Engineer: The target is a glutamine amidotransferase domain-containing protein from Lactobacillaceae.

Target sequence: MGYVITKSPAKEVGWAPVYRQTTTIPDIPDKLLALHWHEEMFEIPQEAELLFSSDAVKNQGFVMNHRVVGLQFHFEPQDNDVREIVTNDASYIAGTIFKQTATDILKTPVPKENQEAMFQILNYISADK

Starting minibinder: QYRRPARLFLPAPRGLTYVLQRLPDGRWRLRAYPNREVVEEFRRPSRRPGRILTRAEVLALIR

The predicted pose of the binder on its target:
């Protein structure tokens, strides 16, 4: 088993779907529109279960031992948080495979189900077993 | 026999990863690691000090 920090196959900045790969955590929709803001990524641990993938990046999230979840994208921002990220880091937006501008990113309302998915994840890893 | 504490790894700005680790009292310890350092944390809970958050503060961070 090994972990590797590498650059993503592509720089991802903006909105793109992620696809749930397992039903281990209950009540997660099979497709969610997530905010991506990264150029680097890690490979999932070999003992981990793949939780989310996207078209461009297979390893978007994992769950391990009922206790550990790692995500390479964001479900947590709300609309004001997205405005703040774009304002504070606008120069980072260029050169991404999503080809989204700051305007494109800001015009997308944050889906309500994203926060609900984060709550399901938090509840799952916090449960006694 | 020890139970491994819950941990949540989330992306953070500037090449960092947030790690939230649940404490026995139900609060959470927040640390940020450079991405190149975070992989060692996947298998082992950290013993390093960090910012201690209540559950309400964690929910505010992730809302």
């Amino acid at each position: 088993m090994g972990y590797v920090i590498t650059k993503s196959p592509a720089k991802e900045v903006g909105w793109a779907p992620v696809y749930r790969q397992t039903t281990t955590i209950p009540d997660i929709p099979d497709k969610l529109l997530a905010l991506h803001w990264h150029e680097e990524m890690f490979e999932i641990p070999q003992e981990a279960e793949l939780l989310f993938s996207s078209d461009a990046v297979k390893n978007q999230g994992f769950v391990m031992n009922h206790r550990v979840v790692g995500l390479q994208f964001h479900f947590e921002p709300q609309d004001n948080d997205v405005r703040e990220i774009v304002t504070n880091d606008a120069s980072y937006i260029a050169g991404t495979i999503f080809k989204q501008t700051a305007t494109d990113i800001l015009k997308t309302p944050v889906p309500k189900e994203n926060q609900e998915a984060m709550f399901q994840i938090l509840n799952y890893i916090s449960a006694d077993k | 026999q020890y139970r491994r504490p819950a941990r949540l790894f989330l992306p953070a700005p500037r090449g960092l990863t947030y790690v939230l680790q649940r404490l026995p009292d139900g609060r959470w310890r927040l640390r940020a690691y450079p991405n190149r350092e975070v992989v060692e944390e996947f298998r082992r809970p950290s013993r390093r000090p960090g910012r201690i958050l209540t559950r309400a503060e964690v929910l505010a961070l992730i809302r």

Analyst: All structures and outcomes here come from comparing computed predictions, not from measurement.

Engineer: What happens with Phe9 to Glu, in the binder's first strand?

Analyst: It is predicted to bind far worse. Phe9 rests against target Val68 while its backbone hydrogen-bonds to Val69 and Leu71, pairing with a target strand. With Glu, no reliable bound arrangement emerges, probably because burying a charge on this nonpolar surface is costly.

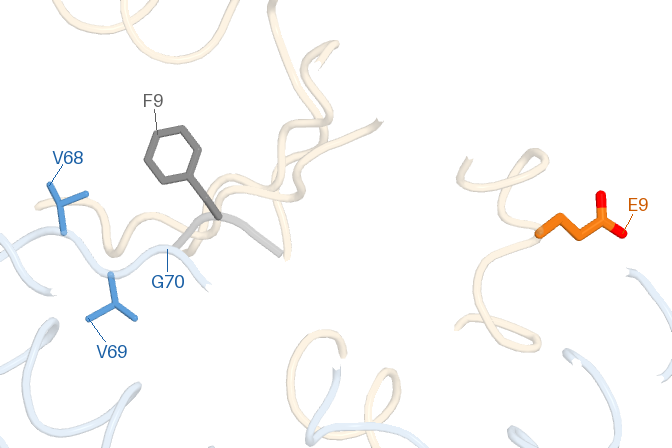
Phe9 to Glu near target Val68, Val69 and Gly70, with the old side chain gray, the new one orange and target residues blue. Each close-up shows one of several predicted models, with close polar atoms joined by dashes; the text counts only contacts that most of the models share.

Engineer: And next door, Leu8 to Gly?

Analyst: That variant is far less likely to bind, by the model. Leu8 touches target Val69, and with Gly the binder cannot be placed with confidence. Gly removes the hydrophobic side chain and may also loosen the strand.

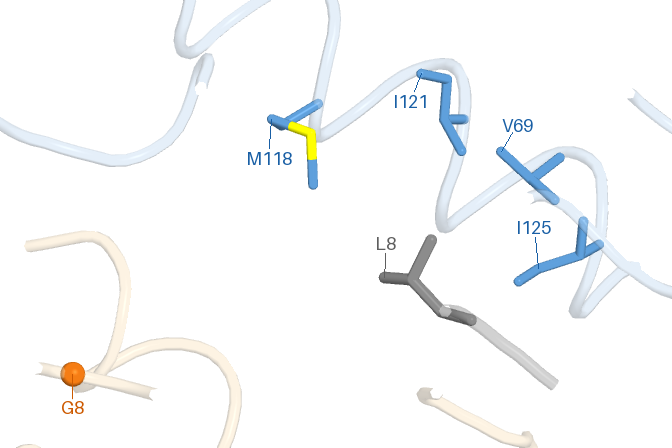
Leu8 to Gly, with target Val69, Met118, Ile121 and Ile125.

Engineer: What about Val39 to Ser, in the first helix?

Analyst: It ranks higher and becomes the parent sequence for the next variant. Val39 lies against target Tyr3 and Ile5, whereas Ser only grazes Gly2 and Tyr3. Binder Phe9 and Val38 now reach target Tyr3, so the smaller residue may let its neighbours settle closer.

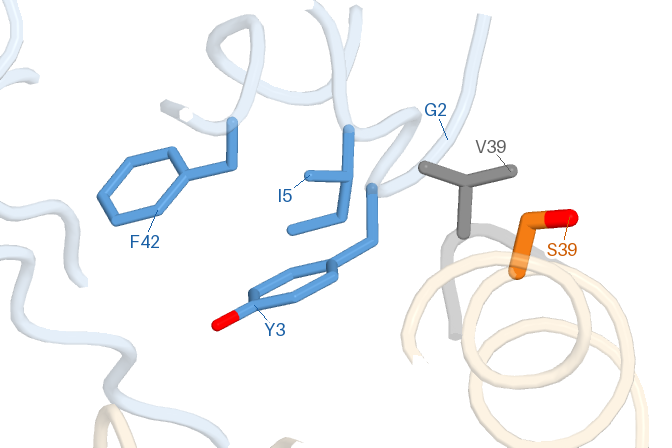
Val39 to Ser, with target Gly2, Tyr3 and Ile5.

Engineer: Arg14 to Gly, in a loop?

Analyst: Predicted binding is about the same, so Arg stays. Neither residue keeps a lasting contact with the target, which probably explains the tolerance.

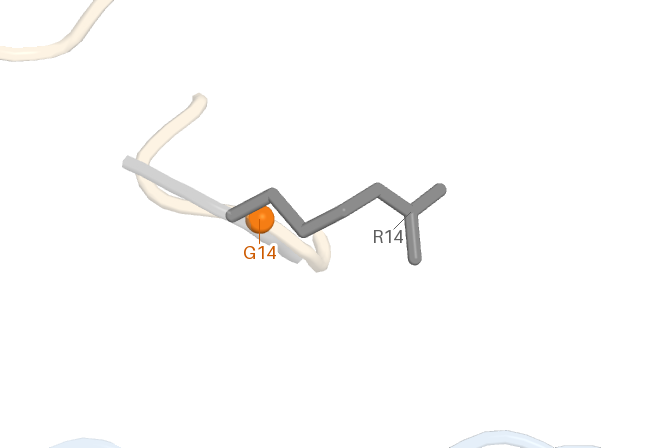
The binder's Arg14 to Gly replacement.

Engineer: How does Ala60 to Arg fare, in the second helix?

Analyst: It is predicted to strengthen binding and joins the parent sequence. Ala makes no stable contact, but the long, positive Arg reaches target Asp81 and forms a salt bridge, a plausible source of the gain. Binder Leu59 also picks up target Glu76 and Gln115.

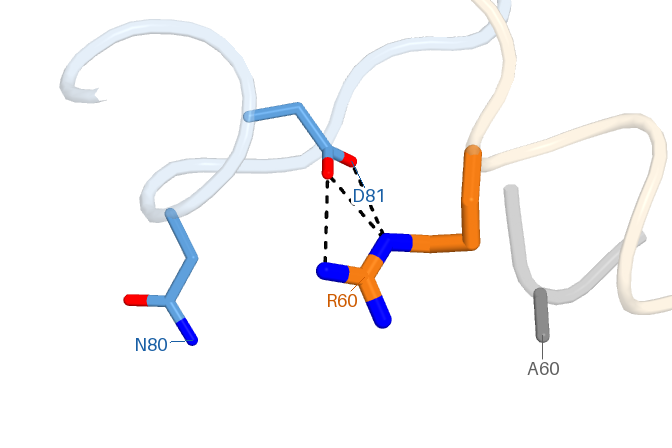
Ala60 to Arg, with target Asn80 and Asp81.

Engineer: Arg55 to Gln, in the same helix?

Analyst: It ranks about level and is not kept. Like Arg, Gln leans on target Phe119 and hydrogen-bonds to Asn123, and it also touches Leu122. The positive charge seems dispensable when a flexible polar side chain preserves those interactions.

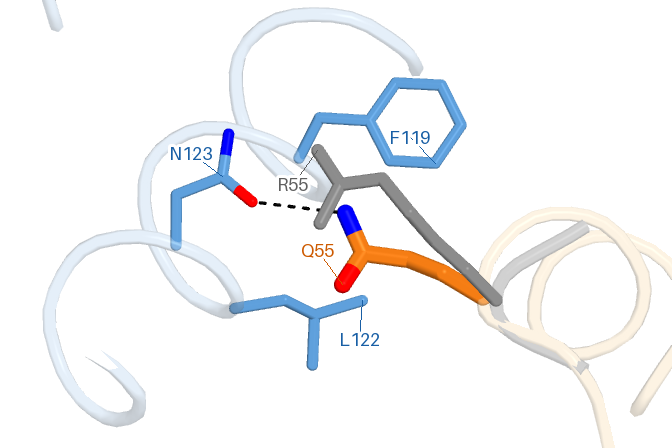
Arg55 to Gln, with target Phe119, Leu122 and Asn123.

Engineer: Arg22 to His, in the second strand?

Analyst: Predicted binding hardly moves, and the parent sequence stands. His still touches target Ser126 but lacks the hydrogen bond Arg makes to it, suggesting that this bond contributes little.

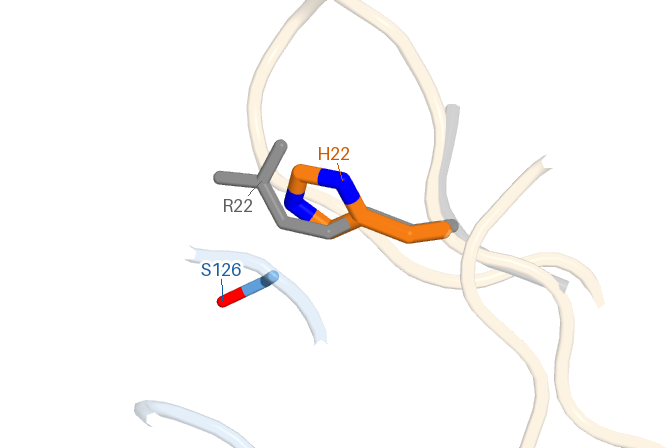
Arg22 to His, beside target Ser126.

Engineer: Back in the first strand, what does Arg7 to Ala do?

Analyst: It is predicted to weaken binding. The backbone hydrogen bonds to target Arg67 and Val69 survive, so this residue's own contacts don't explain the drop. Elsewhere, binder Leu8, Trp28 and Arg55 lose target Met118, Leu122 and Phe119 respectively, which may reflect poorer seating against that target helix.

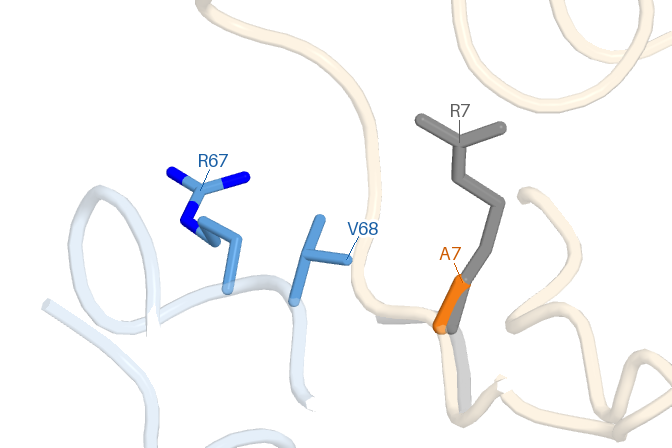
Arg7 to Ala, with target Arg67 and Val68.

Engineer: Arg36 to Ser, in the first helix?

Analyst: The variant ranks about the same and is set aside. Neither side chain engages the target consistently, although the adjacent binder Asn35 does.

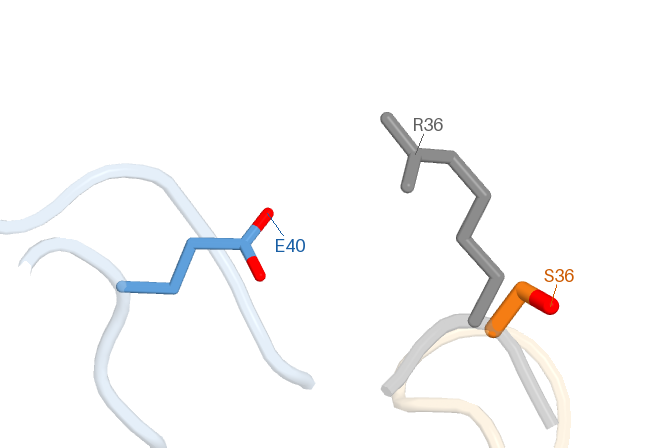
Arg36 to Ser, near target Glu40.

Engineer: What about Phe9 to Asp?

Analyst: It is predicted to bind far worse. Phe touches target Tyr3 and Val68 and pairs with the backbone of Val69 and Leu71. Asp holds none of these contacts, and the binder sits differently. As with Glu, a carboxylate seems a poor match for this sheltered site.

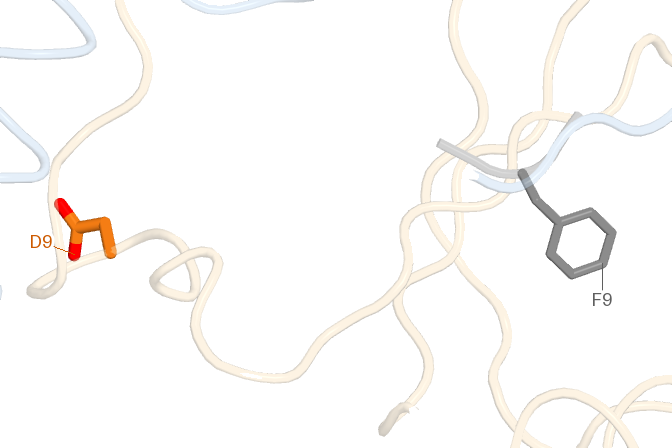
The binder's Phe9 to Asp replacement.

Engineer: Leu53 to Ile, in the loop before the second helix?

Analyst: This variant is more likely to bind, by the model, and becomes the parent sequence. Neither residue has a persistent target contact, so any effect is presumably indirect. Binder Trp28 gains target Ser126 and binder Leu59 gains target Gln78, while target Met118 trades binder Leu8 and Leu59 for Val58. The different branching of Ile may adjust how the helix sits.

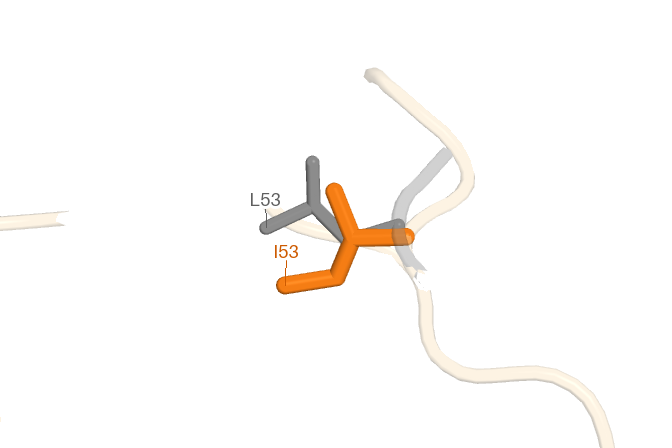
The binder's Leu53 to Ile replacement.

Engineer: And Phe9 to Ile?

Analyst: It ranks lower. Ile keeps the backbone hydrogen bonds and the contact with target Tyr3, but loses Val68. A hydrophobic side chain appears sufficient to preserve strand pairing, while the broader ring probably fills the site better.

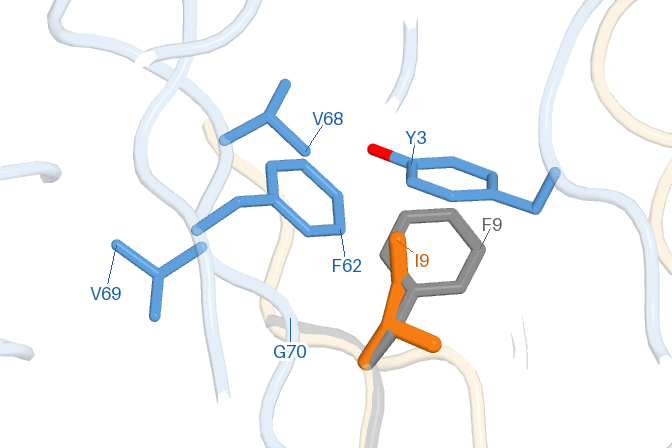
Phe9 to Ile, with target Tyr3, Phe62, Val68 and Val69.

Engineer: What about the binder's Phe42 to Tyr, in the first helix?

Analyst: It is predicted to weaken binding greatly. Phe nestles among target Gly2, Tyr3, Pro45, Phe62 and Met64, and Tyr retains only Pro45 and Phe62. Binder Phe9 and Val38 also lose target Tyr3. The added hydroxyl may lack room or a hydrogen-bond partner in this largely nonpolar pocket.

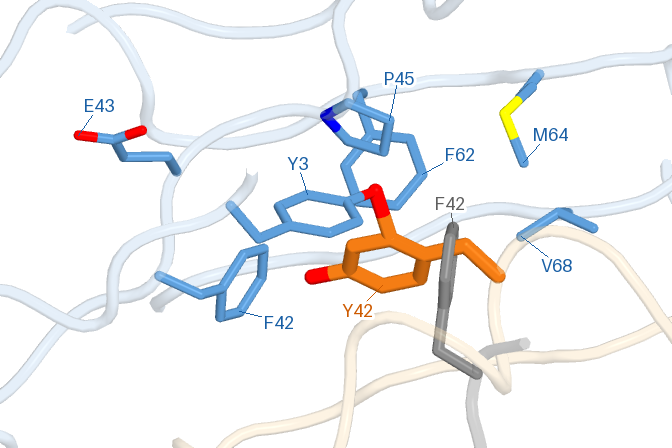
Binder Phe42 to Tyr, with target Tyr3, Pro45, Phe62 and Met64.

Engineer: Arg55 to Tyr?

Analyst: That ranks far lower. Tyr lies against target Phe119 and Leu122, as Gln does, but misses the hydrogen bond to Asn123 that both Arg and Gln make. The lost bond, the rigid ring's bulk, or both could be responsible. Binder Trp28 also loses target Ile125 and Ser126.

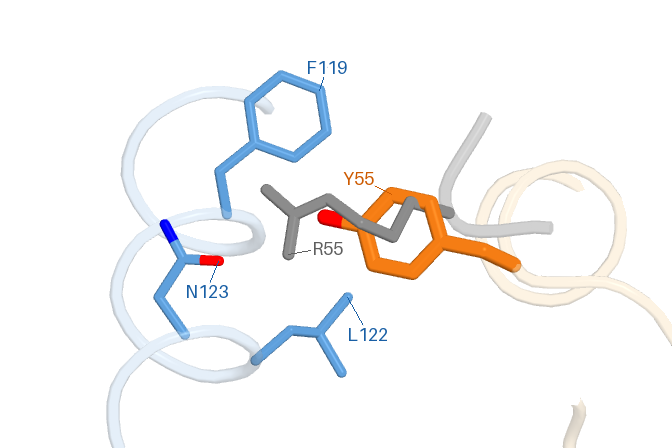
Arg55 to Tyr, with target Phe119, Leu122 and Asn123.

Engineer: How does the binder's Phe42 to Leu compare with the parent sequence?

Analyst: It is predicted to bind worse. Leu holds target Pro45 and Phe62 but gives up Gly2, Tyr3 and Met64. Its chemistry suits the pocket, which may be why it costs less than Tyr, but it seems too small to fill it.

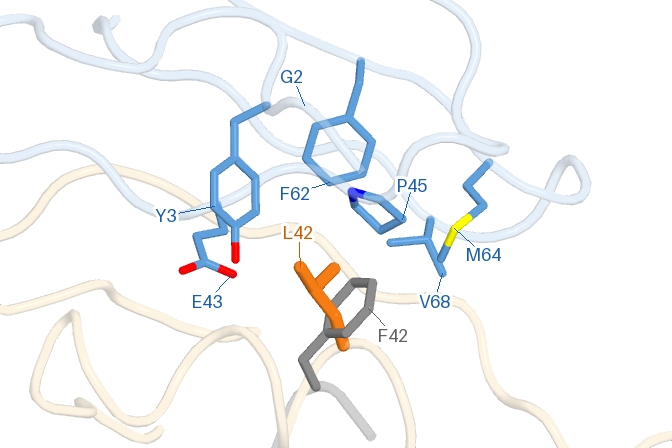
Binder Phe42 to Leu, with target Gly2, Tyr3, Pro45, Phe62 and Met64.

Engineer: Leu8 to Trp?

Analyst: By the model, it is far less likely to bind. Trp exchanges the contact with target Val69 for Leu71, Met118 and Leu122. Meanwhile its binder neighbours Phe9 and Leu10 lose target Tyr3 and Leu71 respectively, so the large ring may wedge the strand out of position.

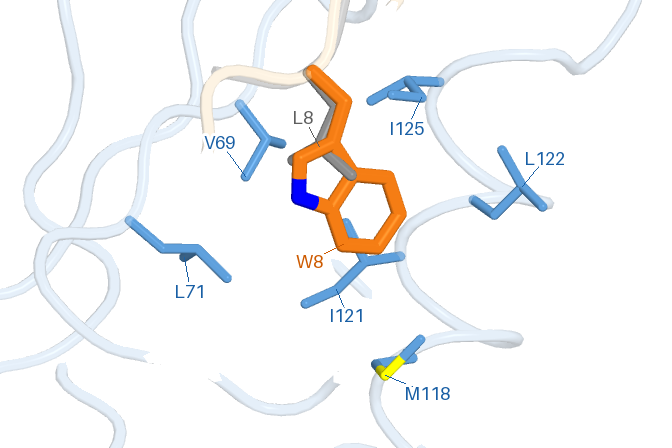
Leu8 to Trp, with target Val69, Leu71, Met118 and Leu122.

Engineer: Arg4 to Gly, near the binder's N-terminus?

Analyst: The ranking is essentially unchanged, so Arg remains. Either residue only brushes target Arg67, leaving little to lose. Binder Tyr2 gains contact with target Asn65 and Arg67 without evident benefit.

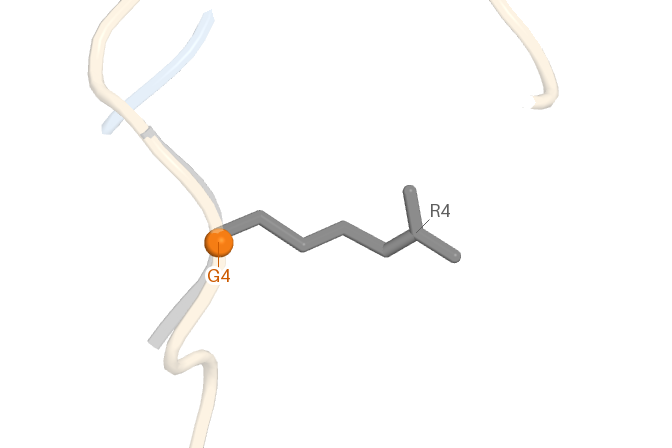
The binder's Arg4 to Gly replacement.

Engineer: What does Leu8 to Tyr do?

Analyst: It is predicted to bind far worse. Tyr keeps target Val69 and adds Leu71, Met118, Ile121 and Leu122, yet binder Phe9 and Leu10 lose the same partners as with Trp. A side chain can touch more of the target while apparently spoiling the fit around it.

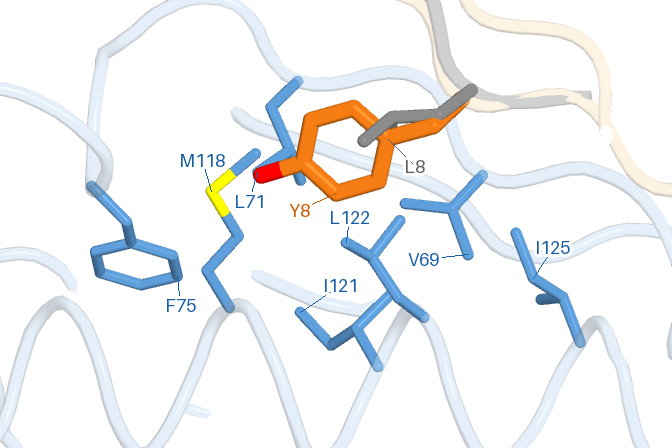
Leu8 to Tyr, with target Val69, Leu71, Met118, Ile121 and Leu122.

Engineer: And Leu10 to Asp?

Analyst: It ranks far lower. Leu10 sits against target Leu71 and Met118, and with Asp the model finds no dependable placement for the binder. The likely cause is a charge replacing a hydrophobic contact.

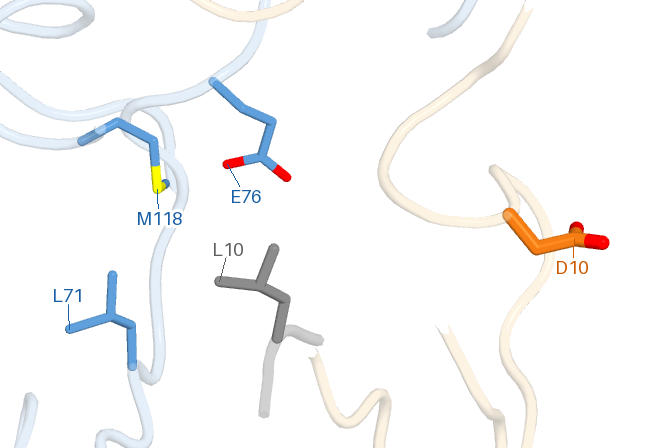
Leu10 to Asp, with target Leu71, Glu76 and Met118.

Engineer: Which design comes out best overall?

Analyst: The one carrying Val39 to Ser, Ala60 to Arg and Leu53 to Ile. It is predicted to bind far better than the start, with a confidently modelled interface.

Final sequence: QYRRPARLFLPAPRGLTYVLQRLPDGRWRLRAYPNREVSEEFRRPSRRPGRIITRAEVLRLIR

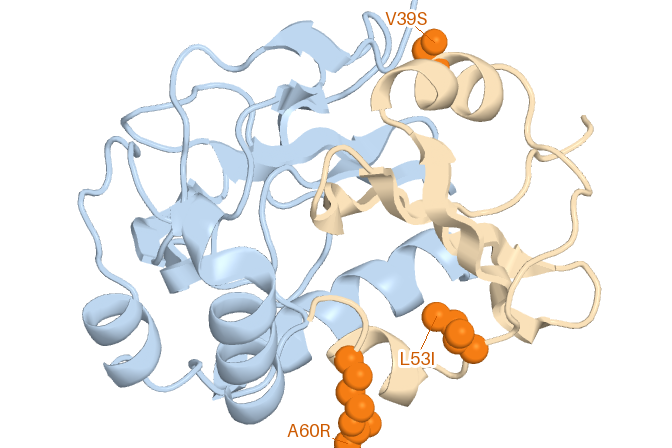
The final complex, with the target pale blue, the binder pale orange and the side chains that differ from the start as orange spheres.

Engineer: So what does this target want from a binder?

Analyst: The predictions favor a strand that pairs with the backbone of target Arg67, Val69 and Leu71 and carries well-fitted hydrophobic side chains. On the binder, that means Leu at 8 over Gly or a bulky aromatic, Phe at 9 over Ile, and Leu at 10, with no acidic residue at 9 or 10. Arg is preferred to Ala at 7, for unclear reasons. Binder position 42 favors Phe for the pocket around target Tyr3, Pro45, Phe62 and Met64, where Leu falls short and Tyr fares much worse.

In the binder's second helix, they favor a flexible polar residue at 55, Arg or Gln rather than Tyr, that can hydrogen-bond to target Asn123. They also favor Arg at 60 beside target Asp81, although the final model shows that contact without the salt bridge. Ser at 39 and Ile at 53 seem to help indirectly, while binder positions 4, 14, 22 and 36 tolerate the replacements tried. Above all, the predictions disfavor adding charge or bulk where the hydrophobic side chains already fit.